# Substitutions in a nanobody against a CheW-like domain-containing protein

The target, a CheW-like domain-containing protein from Verrucomicrobiota: MKHRQFITFFIGDDLFGVDILLVREINRNFEVTPVDRAPSFVHGLLNLRGQIVTVINLALRLGLESKSPSSKTCSIIFKTNKDLSALQIEDFSQETSPDLVGLLVDKVGDVLIFDEEDIDHMPILSERIGSKFVNGVIKLNDRLLVTLNVSALFEFN

The starting nanobody, numbered sequentially along its chain: QVQLVESGGGLVQAGDSLTLSCAASGRTSSILTMGWFRQHPGKEREFVASIDWGLGDTYYADSVKGRFTISRDDVKNMVYLQMNSLKPEDTAVYYCAAAELLGENTDPEEYDYWGQGTQVTVSS

Nothing here is measured in a laboratory: every structure and every outcome is a computational prediction.

## Round 1: D112→K

Q: D112, in the binder's CDR3 loop, forms a salt bridge with target R28. Would D112→K make a stronger or a weaker candidate for binding?

A: Far weaker, the prediction suggests, so the starting sequence remains the working design. The variant cannot be placed reliably on the target. Lysine reverses the charge, which probably turns an attraction to R28 into a repulsion.

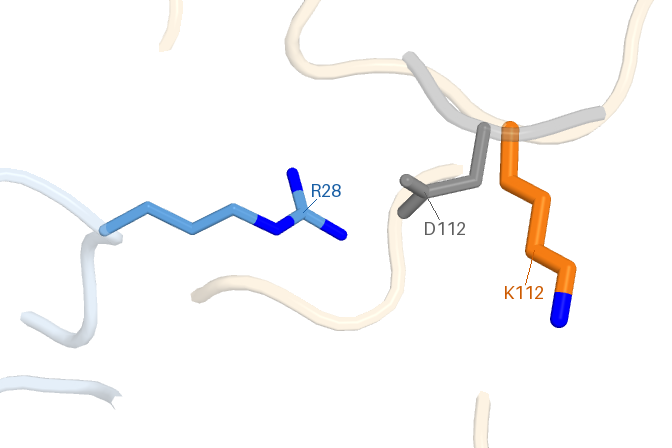
D112→K with target R28, showing the old side chain in gray, the new one in orange and the target in blue. Here and below, any dashes link polar atoms that lie close in one sampled model; some don't hold up in repeat predictions, and the text doesn't count them.

## Round 2: L102→F

Q: Binder L102, also in CDR3, rests against target V23 and I26, and its backbone hydrogen-bonds to that of I26. Does L102→F weaken or strengthen the association?

A: It weakens the predicted association, and leucine stays. Phenylalanine keeps those interactions and also reaches target I20, R24 and E25. Touching more residues need not mean fitting better: a rigid aromatic ring may sit less comfortably here than an aliphatic chain.

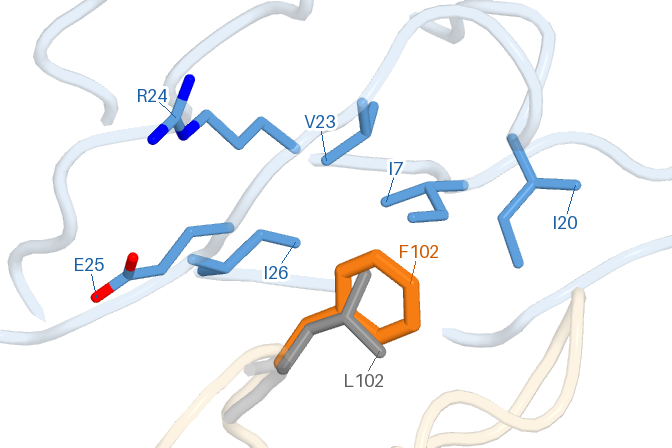
L102→F with target I7, I20, V23, R24, E25 and I26.

## Round 3: L102→W

Q: Take the same leucine, lying against target V23 and I26. What does L102→W do to affinity?

A: It lowers predicted affinity sharply and is dropped. No dependable arrangement of the complex emerges. Tryptophan is larger than phenylalanine and fares worse, which suggests that this spot has limited room for bulky rings.

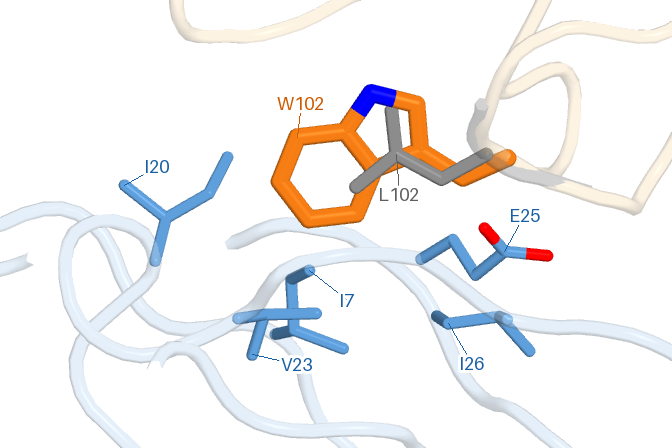
L102→W with target I7, I20, V23, E25 and I26.

## Round 4: L101→G

Q: Next door in CDR3, binder L101 lies across target I26, N27 and R28. Is binding preserved, improved or reduced after L101→G?

A: Greatly reduced, by prediction, so the working design stands. The binder's position on the target becomes uncertain. Glycine removes the side chain and frees the backbone, so the loop probably loses packing surface and may also lose some of its shape.

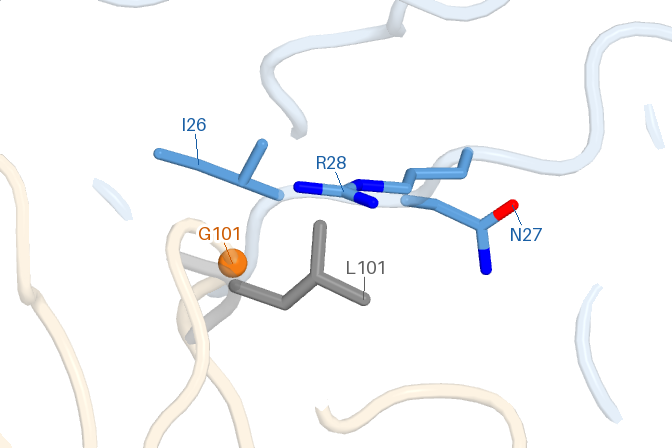
L101→G with target I26, N27 and R28.

## Round 5: E100→S

Q: E100, in the binder's CDR3, only grazes target R28. Does the E100→S variant bind more tightly than the working design?

A: No, modelled binding is weaker, and glutamate stays. Serine makes marginal contact with target I26 and R28, so the contacts explain little. One possibility is that glutamate's negative charge attracts R28 even without a direct salt bridge.

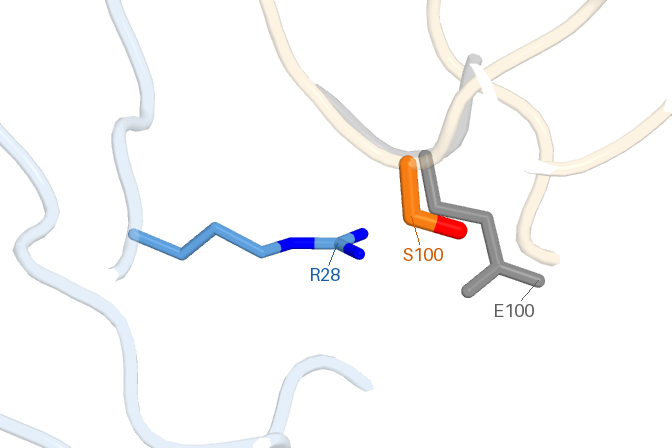
E100→S with target R28.

## Round 6: S30→D

Q: Over in CDR1, binder S30 brushes target G109 and D110. Would S30→D give a stronger or a weaker candidate?

A: A much weaker one, it seems from the prediction, and it is set aside. There is no trustworthy model of its contacts. Aspartate would put a negative charge beside target D110, making repulsion a plausible cause.

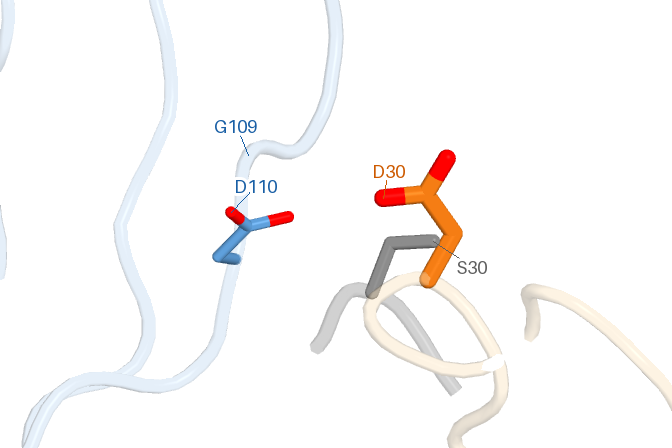
S30→D with target G109 and D110.

## Round 7: W53→R

Q: Binder W53, in CDR2, makes only glancing contact with target Q5 and I20. Does W53→R weaken or strengthen the association?

A: It strengthens the computed association, and R53 joins the working design. Arginine settles against target I20 and V111. Although its tip is charged, it has a flexible hydrocarbon stem, which may follow these nonpolar side chains better than the stiff tryptophan ring does.

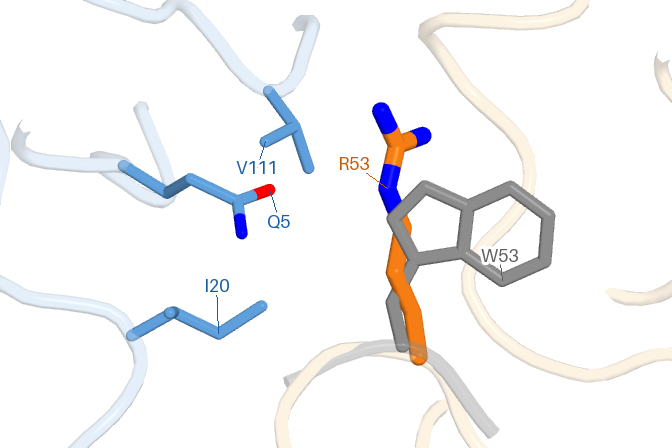
W53→R with target Q5, I20 and V111.

## Round 8: L102→F

Q: With R53 in place, binder L102 contacts target V23, E25 and I26 and keeps its backbone hydrogen bond to I26. What does L102→F do to affinity in this setting?

A: It lowers predicted affinity by a large margin, so leucine stays. The ring again touches target I20, V23, R24, E25 and I26, with the backbone bond intact. These contacts do not account for the loss, but the repeated result supports the inference that aromatic shape suits this position poorly.

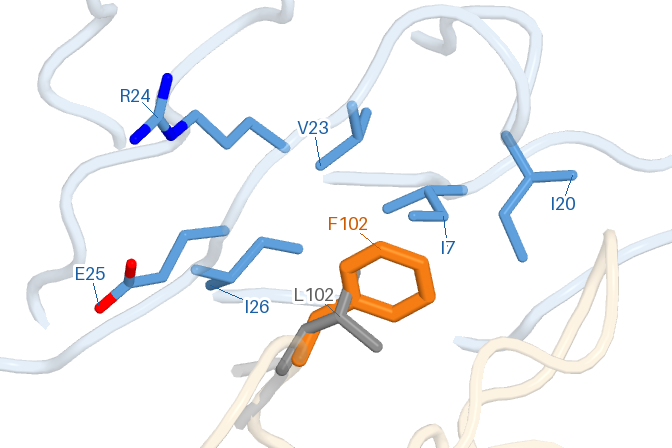
L102→F with target I7, I20, V23, R24, E25 and I26.

## Round 9: L101→D

Q: Return to binder L101, which rests on target I26, N27 and the positively charged R28. Is binding preserved, improved or reduced after L101→D?

A: Predicted binding is severely reduced, and the substitution is dropped. The variant finds no convincing placement. An acid might seem a natural partner for R28, but aspartate is short and costly to strip of water, and it probably cannot replace leucine's nonpolar packing.

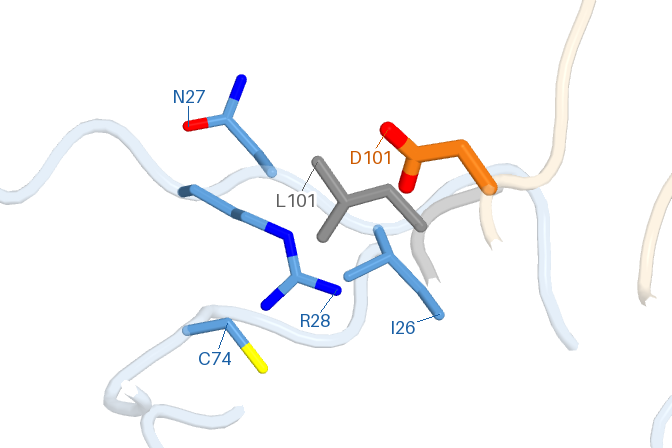
L101→D with target I26, N27, R28 and C74.

## Round 10: L101→G

Q: Binder L101 still spans target I26, N27 and R28. Now that the binder carries R53, does the L101→G variant bind more tightly than the working design?

A: No, binding is expected to be far weaker, and leucine is retained. This time the complex can be modelled, and glycine merely skims target I26. That fits the idea that the side chain at 101 supplies packing the interface depends on.

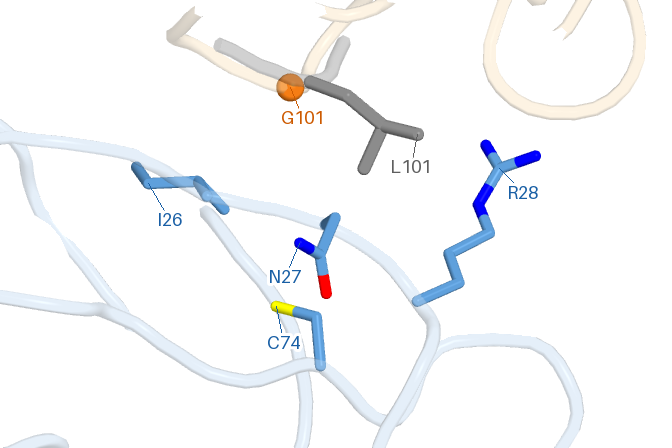
L101→G with target I26, N27, R28 and C74.

## Round 11: L101→K

Q: Suppose the leucine on target I26, N27 and R28 gives way to a long, positively charged side chain. Would L101→K make a stronger or a weaker candidate?

A: Far weaker, as computed, leaving the working design unchanged. Lysine lies against target R28 alone. Bringing its charge close to that arginine is probably unfavorable, and its unbranched chain may be a poor substitute for leucine's compact bulk.

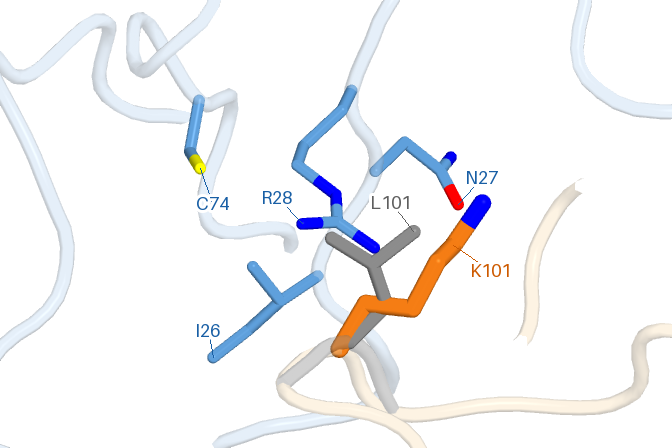
L101→K with target I26, N27, R28 and C74.

## Round 12: L101→I

Q: Now consider an isomer of that leucine, which again starts out against target I26, N27 and R28. Does L101→I weaken or strengthen the association?

A: It strengthens the predicted association, and I101 is carried forward with R53. In this model isoleucine leans only on target R28, while binder E110, further along CDR3, gains a backbone hydrogen bond and a salt bridge with R28. Isoleucine remains hydrophobic but branches closer to the backbone, which may steady the loop in a shape that brings E110 to the arginine.

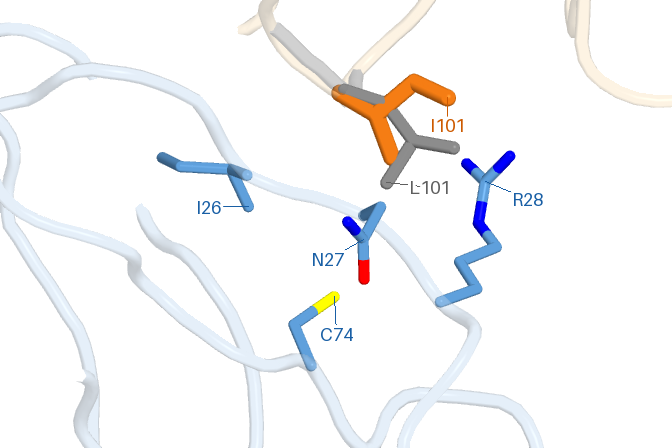
L101→I with target I26, N27, R28 and C74.

## Round 13: L102→M

Q: In this working design, binder L102 sits against target V23 and I26, with its backbone hydrogen bond to I26. What does L102→M do to affinity?

A: It raises predicted affinity, so M102 joins R53 and I101. Methionine keeps leucine's interactions and also reaches target I7. Being slender and flexible, it can probably extend into this hydrophobic patch in a way that the aromatic rings cannot.

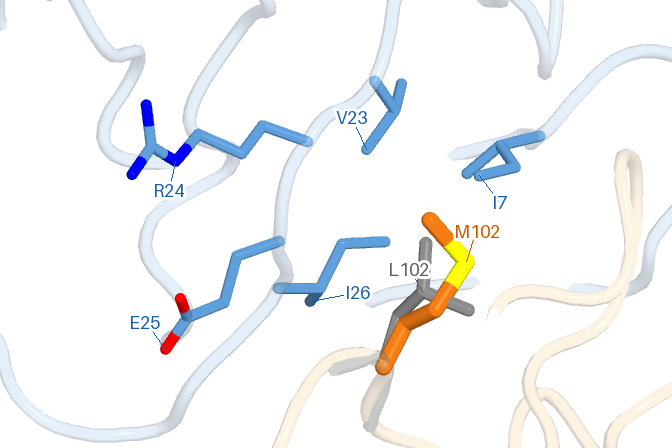
L102→M with target I7, V23, R24, E25 and I26.

## Round 14: E110→D

Q: Binder E110 holds target R28 through a backbone hydrogen bond and a salt bridge. Is binding preserved, improved or reduced after E110→D?

A: Roughly preserved, according to the prediction, and the working design keeps glutamate. The shorter aspartate retains the backbone bond but loses the salt bridge. That bridge may therefore add little, perhaps because binder D112 already offers R28 a negative partner.

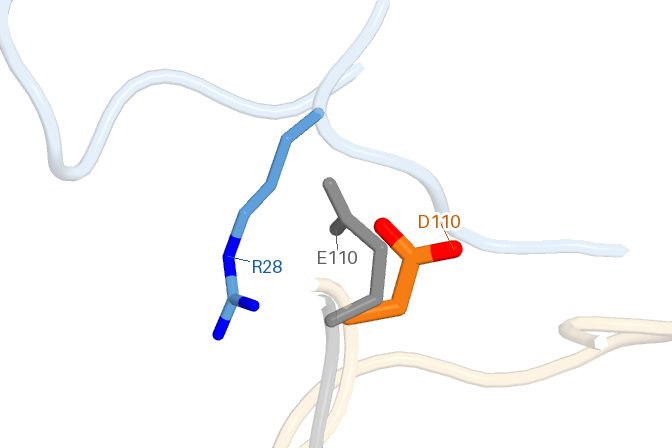
Binder E110→D with target R28.

## Round 15: I101→V

Q: With M102 beside it, binder I101 contacts target I26, N27 and R28. Does the I101→V variant bind more tightly than the working design?

A: No, modelled binding is essentially unchanged, and isoleucine stays. Valine touches the same target residues. It shares isoleucine's branch next to the backbone, suggesting that this nonpolar shape matters more than the extra carbon.

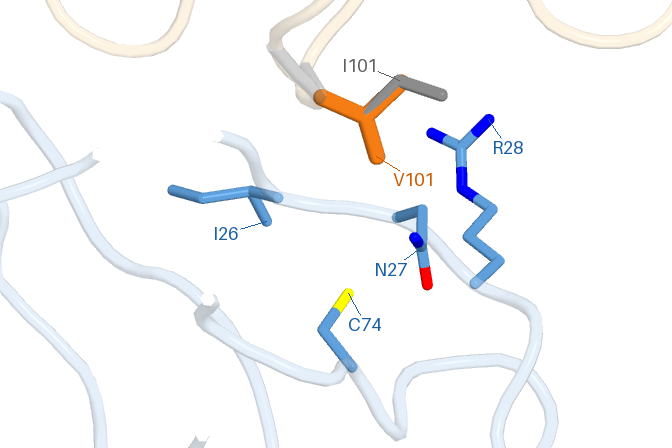
I101→V with target I26, N27, R28 and C74.

## The design with W53→R + L101→I + L102→M

The best design overall carries W53→R + L101→I + L102→M. It is predicted to bind far better than the starting nanobody, and its interface is modelled with confidence.

Its sequence: QVQLVESGGGLVQAGDSLTLSCAASGRTSSILTMGWFRQHPGKEREFVASIDRGLGDTYYADSVKGRFTISRDDVKNMVYLQMNSLKPEDTAVYYCAAAEIMGENTDPEEYDYWGQGTQVTVSS

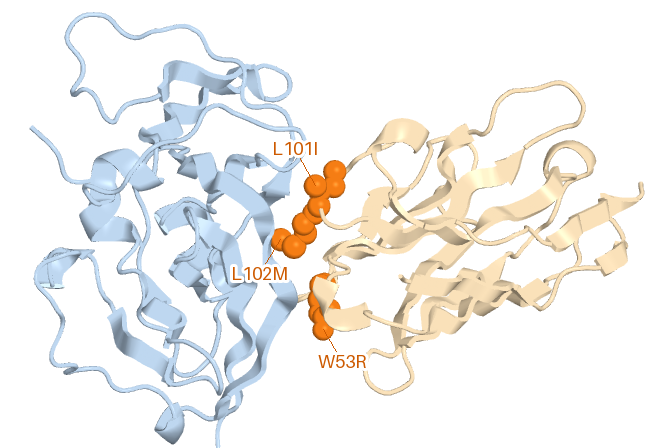
The whole final complex, with the target in pale blue, the binder in pale orange and the side chains that differ from the start as orange spheres.

## What this target wants from a binder

The predictions favor a CDR3 that lays nonpolar side chains along the target's stretch from V23 to R28. At binder position 101, isoleucine or valine does best against target I26, N27 and R28, while glycine and either charge fare very poorly. At position 102, flexible methionine reaches target I7, V23 and I26 as its backbone bonds to the strand at I26. Phenylalanine and tryptophan are disfavored there.

Around target R28, the predictions favor acidic binder residues. D112 forms a salt bridge, and reversing its charge is very costly. E100 does better than serine despite scant contact, and position 110 accepts either acid, with the backbone hydrogen bond present in both.

The other loops complete the modelled interface. In CDR2, binder R53 does better than tryptophan and lies against target I20 and V111, while binder L55 covers target L21 and L87. In CDR1, binder R27 forms a salt bridge with target D110, and binder S29 hydrogen-bonds to that aspartate and pairs backbones with target V111. Binder positions 27, 29 and 55 are not varied, so their roles rest on the modelled structure alone. At nearby position 30, the predictions favor keeping the neutral serine and avoiding a negative charge beside target D110.